User: I want to learn what makes a binder better against the JmjC domain-containing hydroxylase from Chryseobacterium. The sequence may be one domain of it. The binder is a 93-residue minibinder.
Target: MKIDINKIVNGCQSLTNDDREFVNKNYFNDNYGYRGIPVVFKNAFKSENESPSGDHTEAILNIFRCWLSEEKFNILSEEKDTFSALDREEFSKDKWNYLLSGRKLWLIYPATFNAEISNNRSKYHLENIGNINEKISENLIKPFYAIQEPGDLIYIPGNNYHMHINVEDTAAYQQNFINEINYDNVRIALRKGSKEEAKHLETIIKSNFEKLSQ
Starting design: MKKKTKKDRELEKEFRKQMRELKKEFDRIMEAGISEFSPGWRDFWRKMWKLIKEAKKAGQKDVAWEALELYFKMKEEVDEREDKLKEKKKKKK

Modelled complex:
């Protein structure tokens, strides 16, 4: 089935867009990060001189610096018409995604939505994309949507259920991260599974103390 | 060469005052018995991180380290209390 964006997002509101010319860590943390607000920064680095690489990874990492040194961003290449399952990030880690090419559609539920309570998770674990709007329509709580274009930077808090759909072949940088805006939630989630893993995270943070804040 | 100025000593006193006030606030929240997931705890942890960051930015590394250690000690105290409460609920049910 051909993906029809308008059909999929019918009845849904668009996600908060931010077209601010310059985004830095303090601005992001104060307006979105500490508040747990998902956001799309449209053409996020348009006011900077483009480097020959054009990847902007250092600028992105300055905003979303992960406290775990092993956590690296991924290069994600996906084919047209592929999609993710509806899920939230493991252990309440936050996520960022910076699109290099193509177009992605994101569906992001408010933090009040809990697929595990409503059994909605199985409804959105789709075997084909063609009935997504019908499954969305079965819920009292609708997702927000975002159409991500090259140069757009999306932030998704760890407690927000979400999925994405590749409208074109896409390439992106992506990272799950832990830092000051989400550490408390990550620790609580880890401790439910293993008290030892939560203690290990504490040890890693202490050992990285000199890198904790610039 | 690092020399403590009068301004540095006054900053240290101010940060240590803030740390003492947060310790008192911690004790009050613990006595109130609210859930570890409550907005009251989340707001408190945000204040602790603010103290740690601001002390480090101000060049008050010793205070920042002490506040970080206090933060993790406080987390452990909350964990232990929550574990005991969960064991009590299991035994009553």
């Amino acid at each position: 089935m051909k993906i029809d964006i308008n059909k999929i997002v019918n009845g849904c509101q668009s996600l908060t867009n931010d077209d601010r010319e310059f985004v830095n860590k303090n601005y992001f943390n104060d307006n979105y990060g500490y508040r747990g607000i998902p956001v799309v920064f449209k053409n996020a680095f348009k006011s900077e001189n483009e480097s020959p690489s054009g990847d902007h990874t250092e600028a992105i990492l300055n905003i979303f610096r992960c406290w775990l040194s092993e956590e690296k961003f991924n290069i994600l290449s996906e084919e047209k018409d592929t999609f993710s399952a509806l899920d939230r990030e493991e252990f309440s880690k936050d996520k960022w995604n910076y699109l290099l090419s193509g177009r992605k559609l994101w569906l992001i539920y408010p933090a009040t939505f809990n697929a595990e309570i409503s059994n909605n998770r199985s409804k959105y674990h789709l075997e084909n994309i063609g009935n997504i709007n019908e499954k969305i329509s079965e819920n009292l709580i609708k997702p927000f949507y975002a159409i991500q274009e090259p140069g757009d930077l999306i932030y998704i808090p760890g407690n927000n259920y979400h999925m994405h759909i590749n409208v074109e072949d896409t390439a992106a940088y992506q990272q799950n991260f832990i830092n000051e805006i989400n550490y408390d939630n990550v620790r609580i989630a880890l401790r439910k599974g293993s008290k030892e893993e939560a203690k290990h995270l504490e040890t890693i943070i202490k050992s990285n103390f000199e890198k904790l804040s610039q | 060469m690092k020399k403590k100025t009068k301004k540095d000593r006054e900053l240290e006193k101010e940060f240590r005052k803030q740390m003492r006030e947060l310790k008192k606030e911690f004790d009050r929240i613990m006595e109130a018995g609210i859930s570890e997931f409550s907005p009251g705890w989340r707001d408190f942890w945000r204040k602790m991180w603010k103290l740690i960051k601001e002390a480090k930015k101000a060049g008050q590394k010793d205070v920042a380290w002490e506040a970080l250690e206090l933060y993790f000690k406080m987390k452990e105290e909350v964990d232990e209390r929550e574990d005991k409460l969960k064991e009590k609920k299991k035994k009553k049910k």
How does the starting design sit?

Reply: It uses the loop before helix 2, then helices 2 and 3. On helix 3, Phe72 lies against the target's Tyr183, Glu202, Ile205 and Lys206, with Tyr71 beside it on Tyr183. Trp65 and Leu68 rest on the target's Phe209. Trp49, on helix 2, covers the target's Trp67 and Leu212, while Lys56 meets Phe209, Glu210 and Ser213. Farther along helix 3, Asp79 and Asp83 form salt bridges with the target's basic residues, Arg187, Arg191 and Lys195. All of this comes from modelled structures, and so does every judgement of better or worse; nothing here has been tested in the laboratory.

User: Take R46V on helix 2 with A64Q at the start of helix 3. What does that mutant do?

Reply: R46V with A64Q is predicted to be harmless, with no real change, so the incumbent stays as it is. Arg46 only grazes the target's Tyr34, and Val46 rests on it more fully. Gln64 likewise gains contact with the target's Phe209, where Ala64 has little. Against that, Phe72 loses the target's Ile205. The small gains and losses may simply cancel.

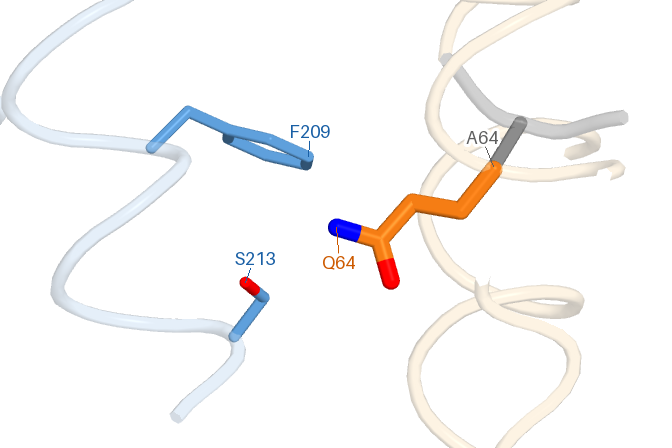
A64Q near the target's Phe209 and Ser213, with the old side chain in gray, the new one in orange and the target's residues in blue. Dashes in these pictures mark polar contacts in a single prediction; only those that persist from model to model count as bonds in the text.

User: Now helix 3: Y71L and F72P together?

Reply: Y71L with F72P is predicted to be harmful, and the incumbent is kept. Tyr71 covers the target's Tyr183, and Phe72 spans Tyr183, Glu202, Ile205 and Lys206. The mutant's placement is too uncertain to read new contacts. Proline tends to disrupt helices, which probably contributes, but the pair can't be separated.

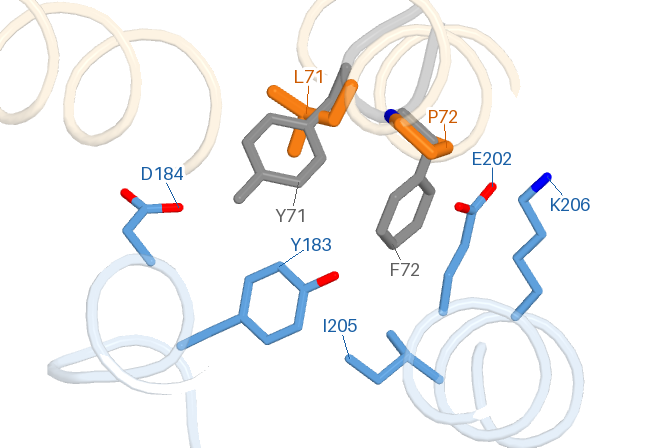
F72P and Y71L, laid onto the earlier design's pose, near the target's Tyr183, Asp184, Glu202, Ile205 and Lys206.

User: What about R42K on helix 2 with K75T on helix 3?

Reply: Here the replacements are predicted to be helpful, and R42K and K75T are both carried forward. Arg42 makes only slight contact with the target's Asn185; Lys42 forms a salt bridge with the target's Asp184 and a hydrogen bond to the backbone of Ile181. Lys75 gives up its own salt bridge with Asp184, and Thr75 keeps contact with the target's Arg187. Removing a positive charge beside that arginine may help, though neither replacement is tested alone.

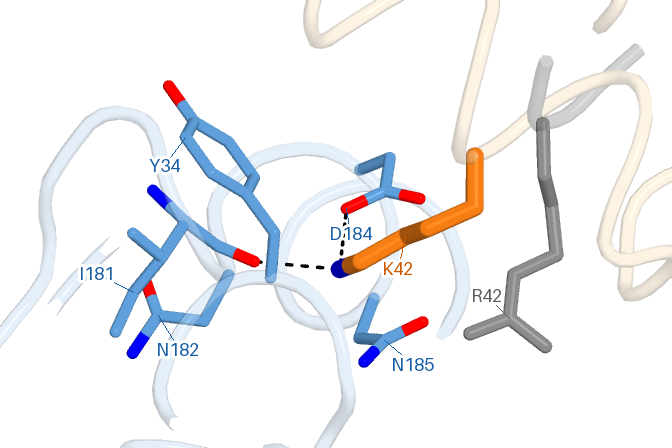
R42K near the target's Tyr34, Ile181, Asn182, Asp184 and Asn185.

User: From that new incumbent, try F72L and T75D, both on helix 3.

Reply: F72L with T75D is predicted to be very harmful, so neither is kept. Phe72 starts with its broad contact across the target's Tyr183, Glu202, Ile205 and Lys206, and Thr75 touches Arg187. The model gives no dependable placement for the mutant. An acid near Arg187 looks reasonable on charge, so the loss of Phe72's aromatic ring is the likelier weakness, but that remains a guess.

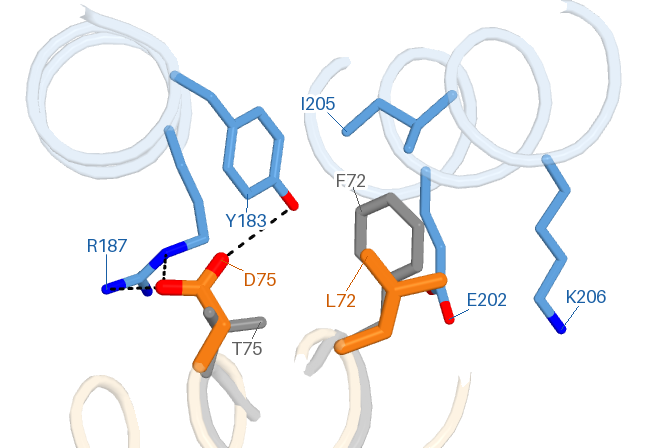
F72L and T75D near the target's Tyr183, Arg187, Glu202, Ile205 and Lys206.

User: R46G on helix 2, with E76R on helix 3?

Reply: This mutant, R46G with E76R, is predicted to be harmful, and the incumbent stands. In the incumbent, Arg46 pairs with the target's Asp30 and lies on Tyr34; Gly46 has no side chain to do either. Glu76 trades a salt bridge with the target's Lys199 for one between Arg76 and Glu202, but the new arginine also sits near Lys206. That repulsion may cost something, as may the lost contacts at position 46.

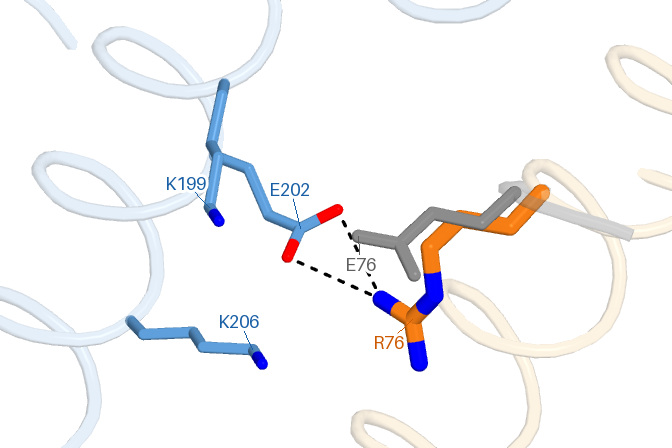
E76R near the target's Lys199, Glu202 and Lys206.

User: And W45H on helix 2 with F72R on helix 3?

Reply: Predicted to be very harmful: W45H and F72R are both dropped. Trp45 lies against the target's Asp184, and Phe72 holds its usual four-residue patch. No reliable pose emerges for the mutant, so its contacts can't be compared. Putting a positive charge near the target's Lys206 is a plausible problem, but W45H could share the blame.

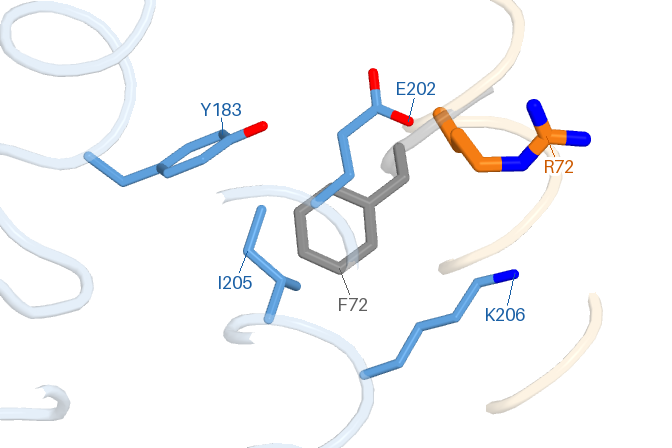
F72R near the target's Tyr183, Glu202, Ile205 and Lys206.

User: K53R on helix 2 and E69Y on helix 3?

Reply: K53R with E69Y is predicted to be harmless, about level with the incumbent, which doesn't change. Lys53 has a salt bridge with the target's Glu180 but lies near its Lys25; Arg53 instead hydrogen-bonds to the target's Asn26. Glu69 loses its salt bridge with the target's Lys206, and Tyr69 finds no lasting partner. Lys56 and Trp49 also lose contacts, so the contacts alone don't explain why the result holds level.

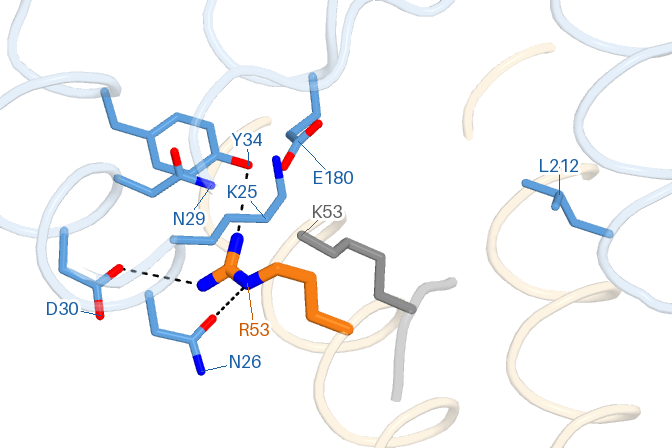
K53R near the target's Lys25, Asn26, Asn29, Asp30, Tyr34, Glu180 and Leu212.

User: Consider a single replacement on helix 3, L68F.

Reply: L68F is predicted to be helpful and joins the incumbent. Leu68 touches the target's Phe209 and Leu212; Phe68 keeps both and adds Lys206. The larger aromatic side chain probably covers more of this greasy patch. The gain comes despite weaker contact between Lys56 and the target's Phe209, and since nothing else is replaced, it belongs to this position.

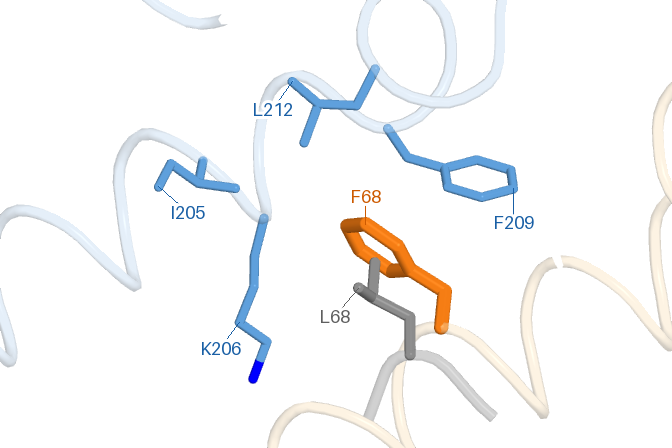
L68F near the target's Ile205, Lys206, Phe209 and Leu212.

User: What if Phe68 becomes methionine, F68M, alongside A64S?

Reply: A64S with F68M is predicted to be harmful, so Phe68 and Ala64 remain. Ser64 makes the same slight contact with the target's Phe209 as Ala64 does. Met68 still reaches Phe209 but loses Lys206 and Leu212. The narrower, non-aromatic side chain is the likelier cause, although the two replacements come together.

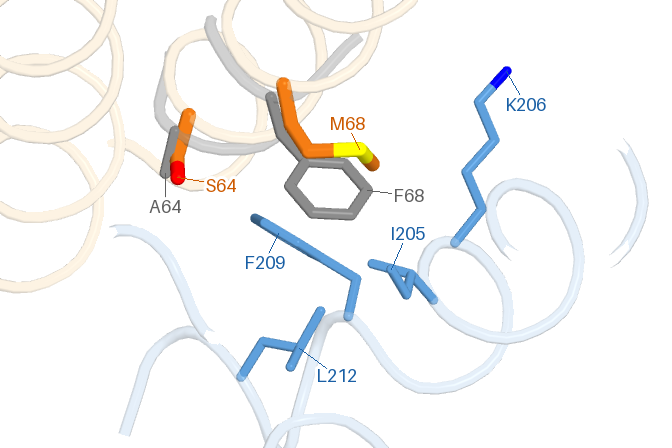
F68M and A64S near the target's Ile205, Lys206, Phe209 and Leu212.

User: On helix 2, K42Q with K56I?

Reply: That pair, K42Q and K56I, is predicted to be harmful and isn't adopted. Lys42 has a salt bridge with the target's Asp184 and a hydrogen bond to the backbone of Ile181, while Gln42 only brushes Asn185. Lys56 has a salt bridge with the target's Glu210; Ile56 swaps its polar contacts for greasy ones with Phe209 and Ser213. Losing two positive charges that face acids may be the cost, shared in unknown proportion.

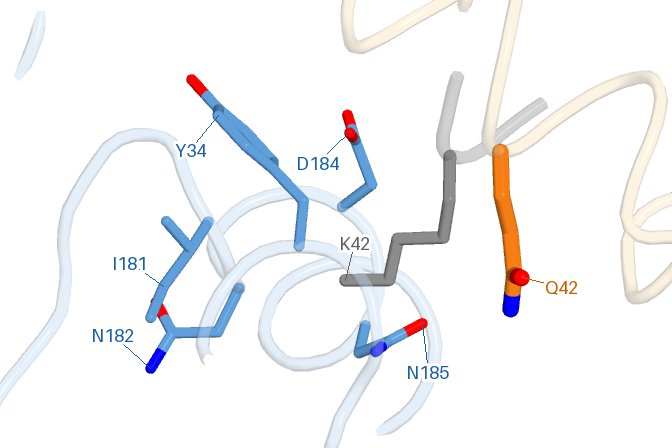
K42Q near the target's Tyr34, Ile181, Asn182, Asp184 and Asn185.

User: K53L on helix 2 and W65Y on helix 3?

Reply: K53L with W65Y is predicted to be helpful, and both become part of the incumbent. Lys53 pairs with the target's Glu180 but sits near its Lys25; Leu53 lies against Glu180 and Leu212 instead. Tyr65 keeps Trp65's contact with the target's Phe209. Relief from the nearby lysine, plus a greasy contact with Leu212, may explain part of the gain, though the pair hides each share. Lys42 loses its polar contacts here, evidently without spoiling the result.

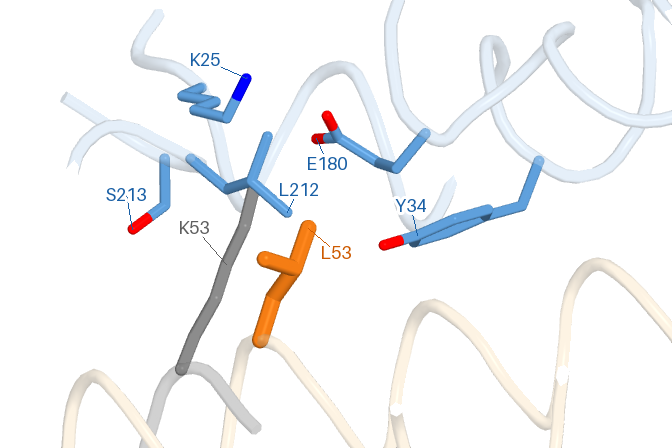
K53L near the target's Lys25, Tyr34, Glu180, Leu212 and Ser213.

User: Next, F37E in the loop before helix 2, with R46A on helix 2?

Reply: F37E and R46A are predicted to be helpful together, and both are carried forward. Phe37 rests on the target's Ile188; Glu37 keeps that contact and adds a salt bridge with Lys192. Arg46 gives up hydrogen bonds to the backbone of the target's Tyr34 and Ile181, leaving Ala46 against Tyr34 alone. The new charge pairing may outweigh that loss, but no mutant isolates it.

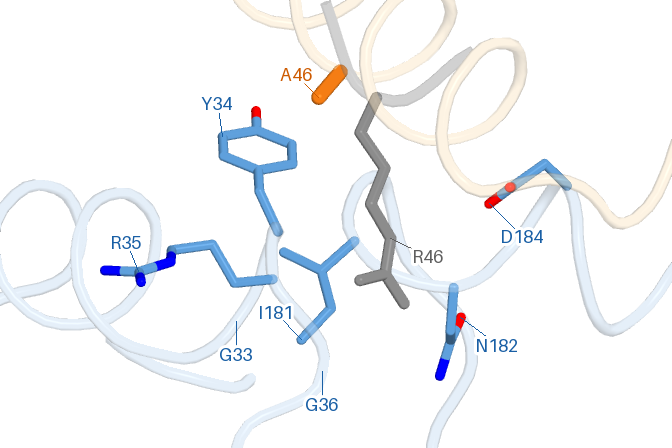
R46A near the target's Gly33, Tyr34, Arg35, Gly36, Ile181, Asn182 and Asp184.

User: Thr75 is small. What about T75Y on helix 3?

Reply: T75Y is predicted to be harmful, so threonine stays. Tyr75 actually touches more of the target, adding Tyr183 and Asp184 to Arg187. Meanwhile Tyr71 loses Tyr183, Leu53 loses Glu180, and Lys56 loses a hydrogen bond to the backbone of Glu210. The larger side chain probably crowds its neighbours, so more contact at one position isn't a gain overall.

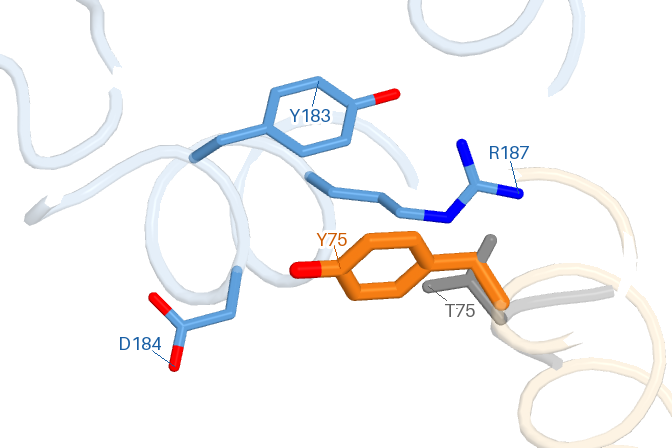
T75Y near the target's Tyr183, Asp184 and Arg187.

User: Two on helix 3 again: F68I and Y71T?

Reply: F68I with Y71T is predicted to be very harmful, and the incumbent is unchanged. Phe68 now reaches the target's Ile205, Lys206, Phe209 and Leu212; Ile68 keeps only Phe209. Tyr71 covers Tyr183, whereas Thr71 has no lasting contact. Two aromatic side chains give way to smaller ones, which likely uncovers greasy surface, but the damage can't be divided between them.

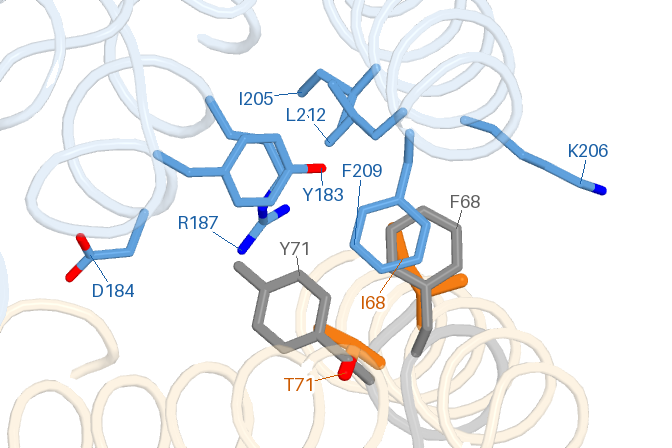
F68I and Y71T near the target's Tyr183, Asp184, Arg187, Ile205, Lys206, Phe209 and Leu212.

User: K50L on helix 2 with Y71L on helix 3?

Reply: K50L with Y71L is predicted to be very harmful, and neither is kept. Lys50 has a salt bridge with the target's Asp30 and lies along Tyr34; Leu50 can't pair with the acid and only skims Tyr34. Leu71 loses the target's Tyr183. Trp49 picks up Tyr183 and a hydrogen bond to Asp184, evidently not enough to compensate. The lost charge pairing is a likely factor, but not an isolated one.

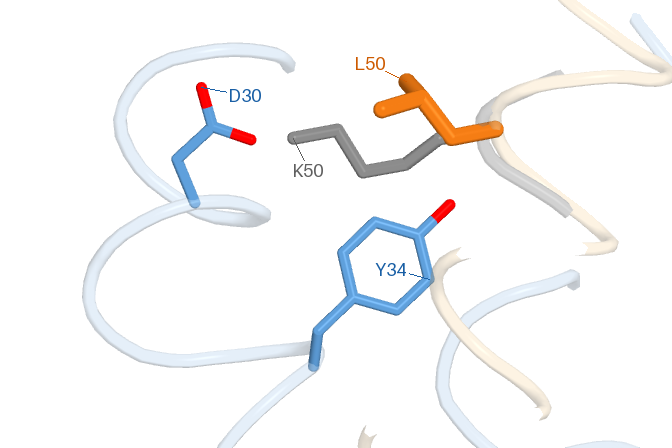
K50L near the target's Asp30 and Tyr34.

User: How about K23E, back on helix 1?

Reply: K23E is predicted to be harmless, with no meaningful difference, and the incumbent keeps Lys23. Neither Lys23 nor Glu23 has a lasting contact with the target. Reversing the charge here probably matters little because the position lies away from the interface.

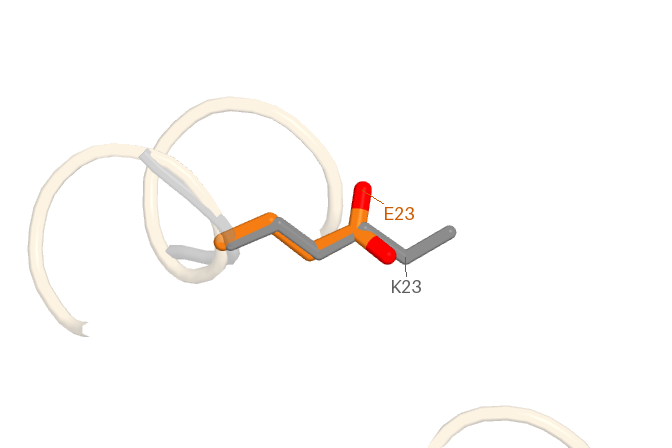
K23E, with no target residue close enough to be drawn.

User: K50L again, this time with F68M?

Reply: With F68M, K50L is predicted to be harmful, and the incumbent holds. Leu50 again loses the salt bridge with the target's Asp30 and most of its contact with Tyr34. Met68 keeps Lys206 and Phe209 but drops Ile205 and Leu212. Ile52 and Ala64 gain contact with Phe209 without rescuing the mutant. A missing charge and a missing aromatic ring may both count.

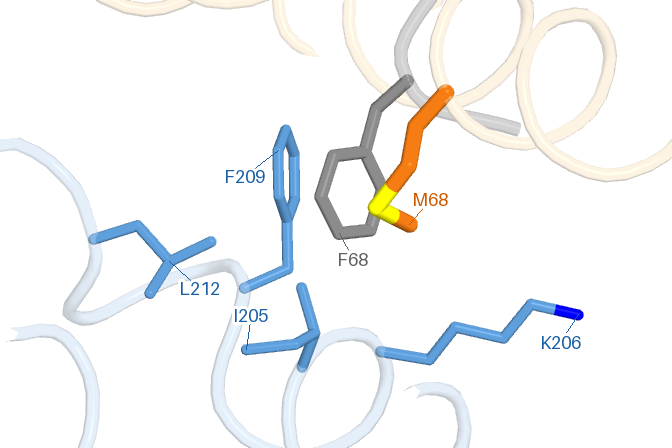
F68M near the target's Ile205, Lys206, Phe209 and Leu212.

User: And K56N on helix 2 with Y71K on helix 3?

Reply: K56N with Y71K is predicted to be harmless, level with the incumbent, which is left as it was. Asn56 loses Lys56's contacts with the target's Phe209 and Glu210. Lys71 gives up Tyr183 but forms a salt bridge with Asp184, though Arg187 is close by. That new charge pairing may offset the losses, so neither original side chain looks indispensable in this combination.

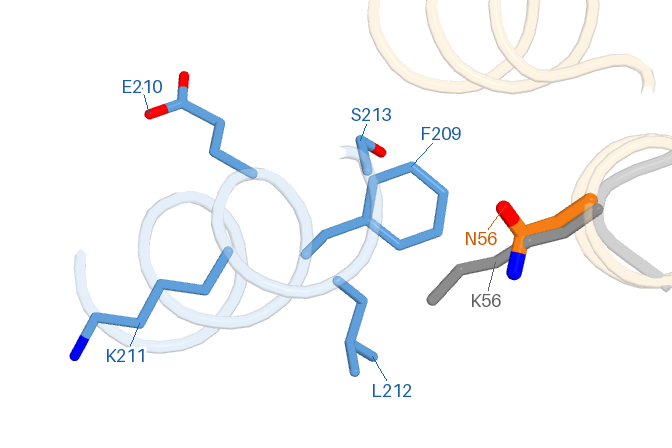
K56N near the target's Phe209, Glu210, Lys211, Leu212 and Ser213.

User: Which design is best overall, and how does it differ from the start?

Reply: The best is the incumbent formed by F37E and R46A, predicted to be far better than the start. It carries seven replacements: F37E, R42K, R46A, K53L, W65Y, L68F and K75T.
Final design: MKKKTKKDRELEKEFRKQMRELKKEFDRIMEAGISEESPGWKDFWAKMWKLILEAKKAGQKDVAYEAFELYFKMTEEVDEREDKLKEKKKKKK

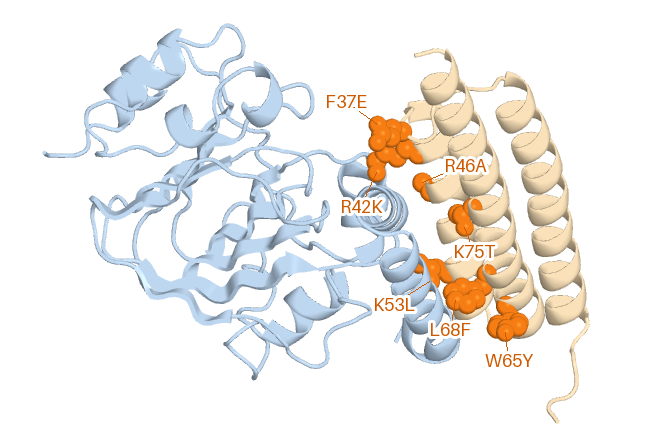
The whole final complex, with the target in pale blue, the binder in pale orange and the side chains that differ from the start as orange spheres.

User: So what does this target want from a binder?

Reply: The predictions favor a broad aromatic face on helix 3. Position 68 has the clearest case: phenylalanine beats leucine on its own, and the mutants with methionine or isoleucine there all do worse. Keep Phe72 as well; proline, leucine and arginine all appear in harmful mutants, though always with a partner. Tyrosine suits position 65 against the target's Phe209. At 71, tyrosine is a sound choice and leucine or threonine a risk, while lysine is tolerated alongside K56N.

Helix 2 needs a mix. Lys50 is worth keeping for the target's Asp30 and Tyr34, since both mutants with leucine there are harmful. Leucine at 53 and alanine at 46 belong to helpful pairs. Trp49 covers the target's Trp67 and Leu212 and is never replaced, so its importance is untested. Lys56 pairs well with the target's Glu210, but its loss is sometimes tolerated.

Around the target's basic residues, acids are a natural match: Glu37 for Lys192, and Asp79 and Asp83 for Arg187, Arg191 and Lys195, although the two aspartates are never varied. Keep position 75 small, because tyrosine there is harmful by itself. Above all, avoid shrinking the aromatic face, giving up Lys50's charge, or judging a replacement only by how many contacts it adds.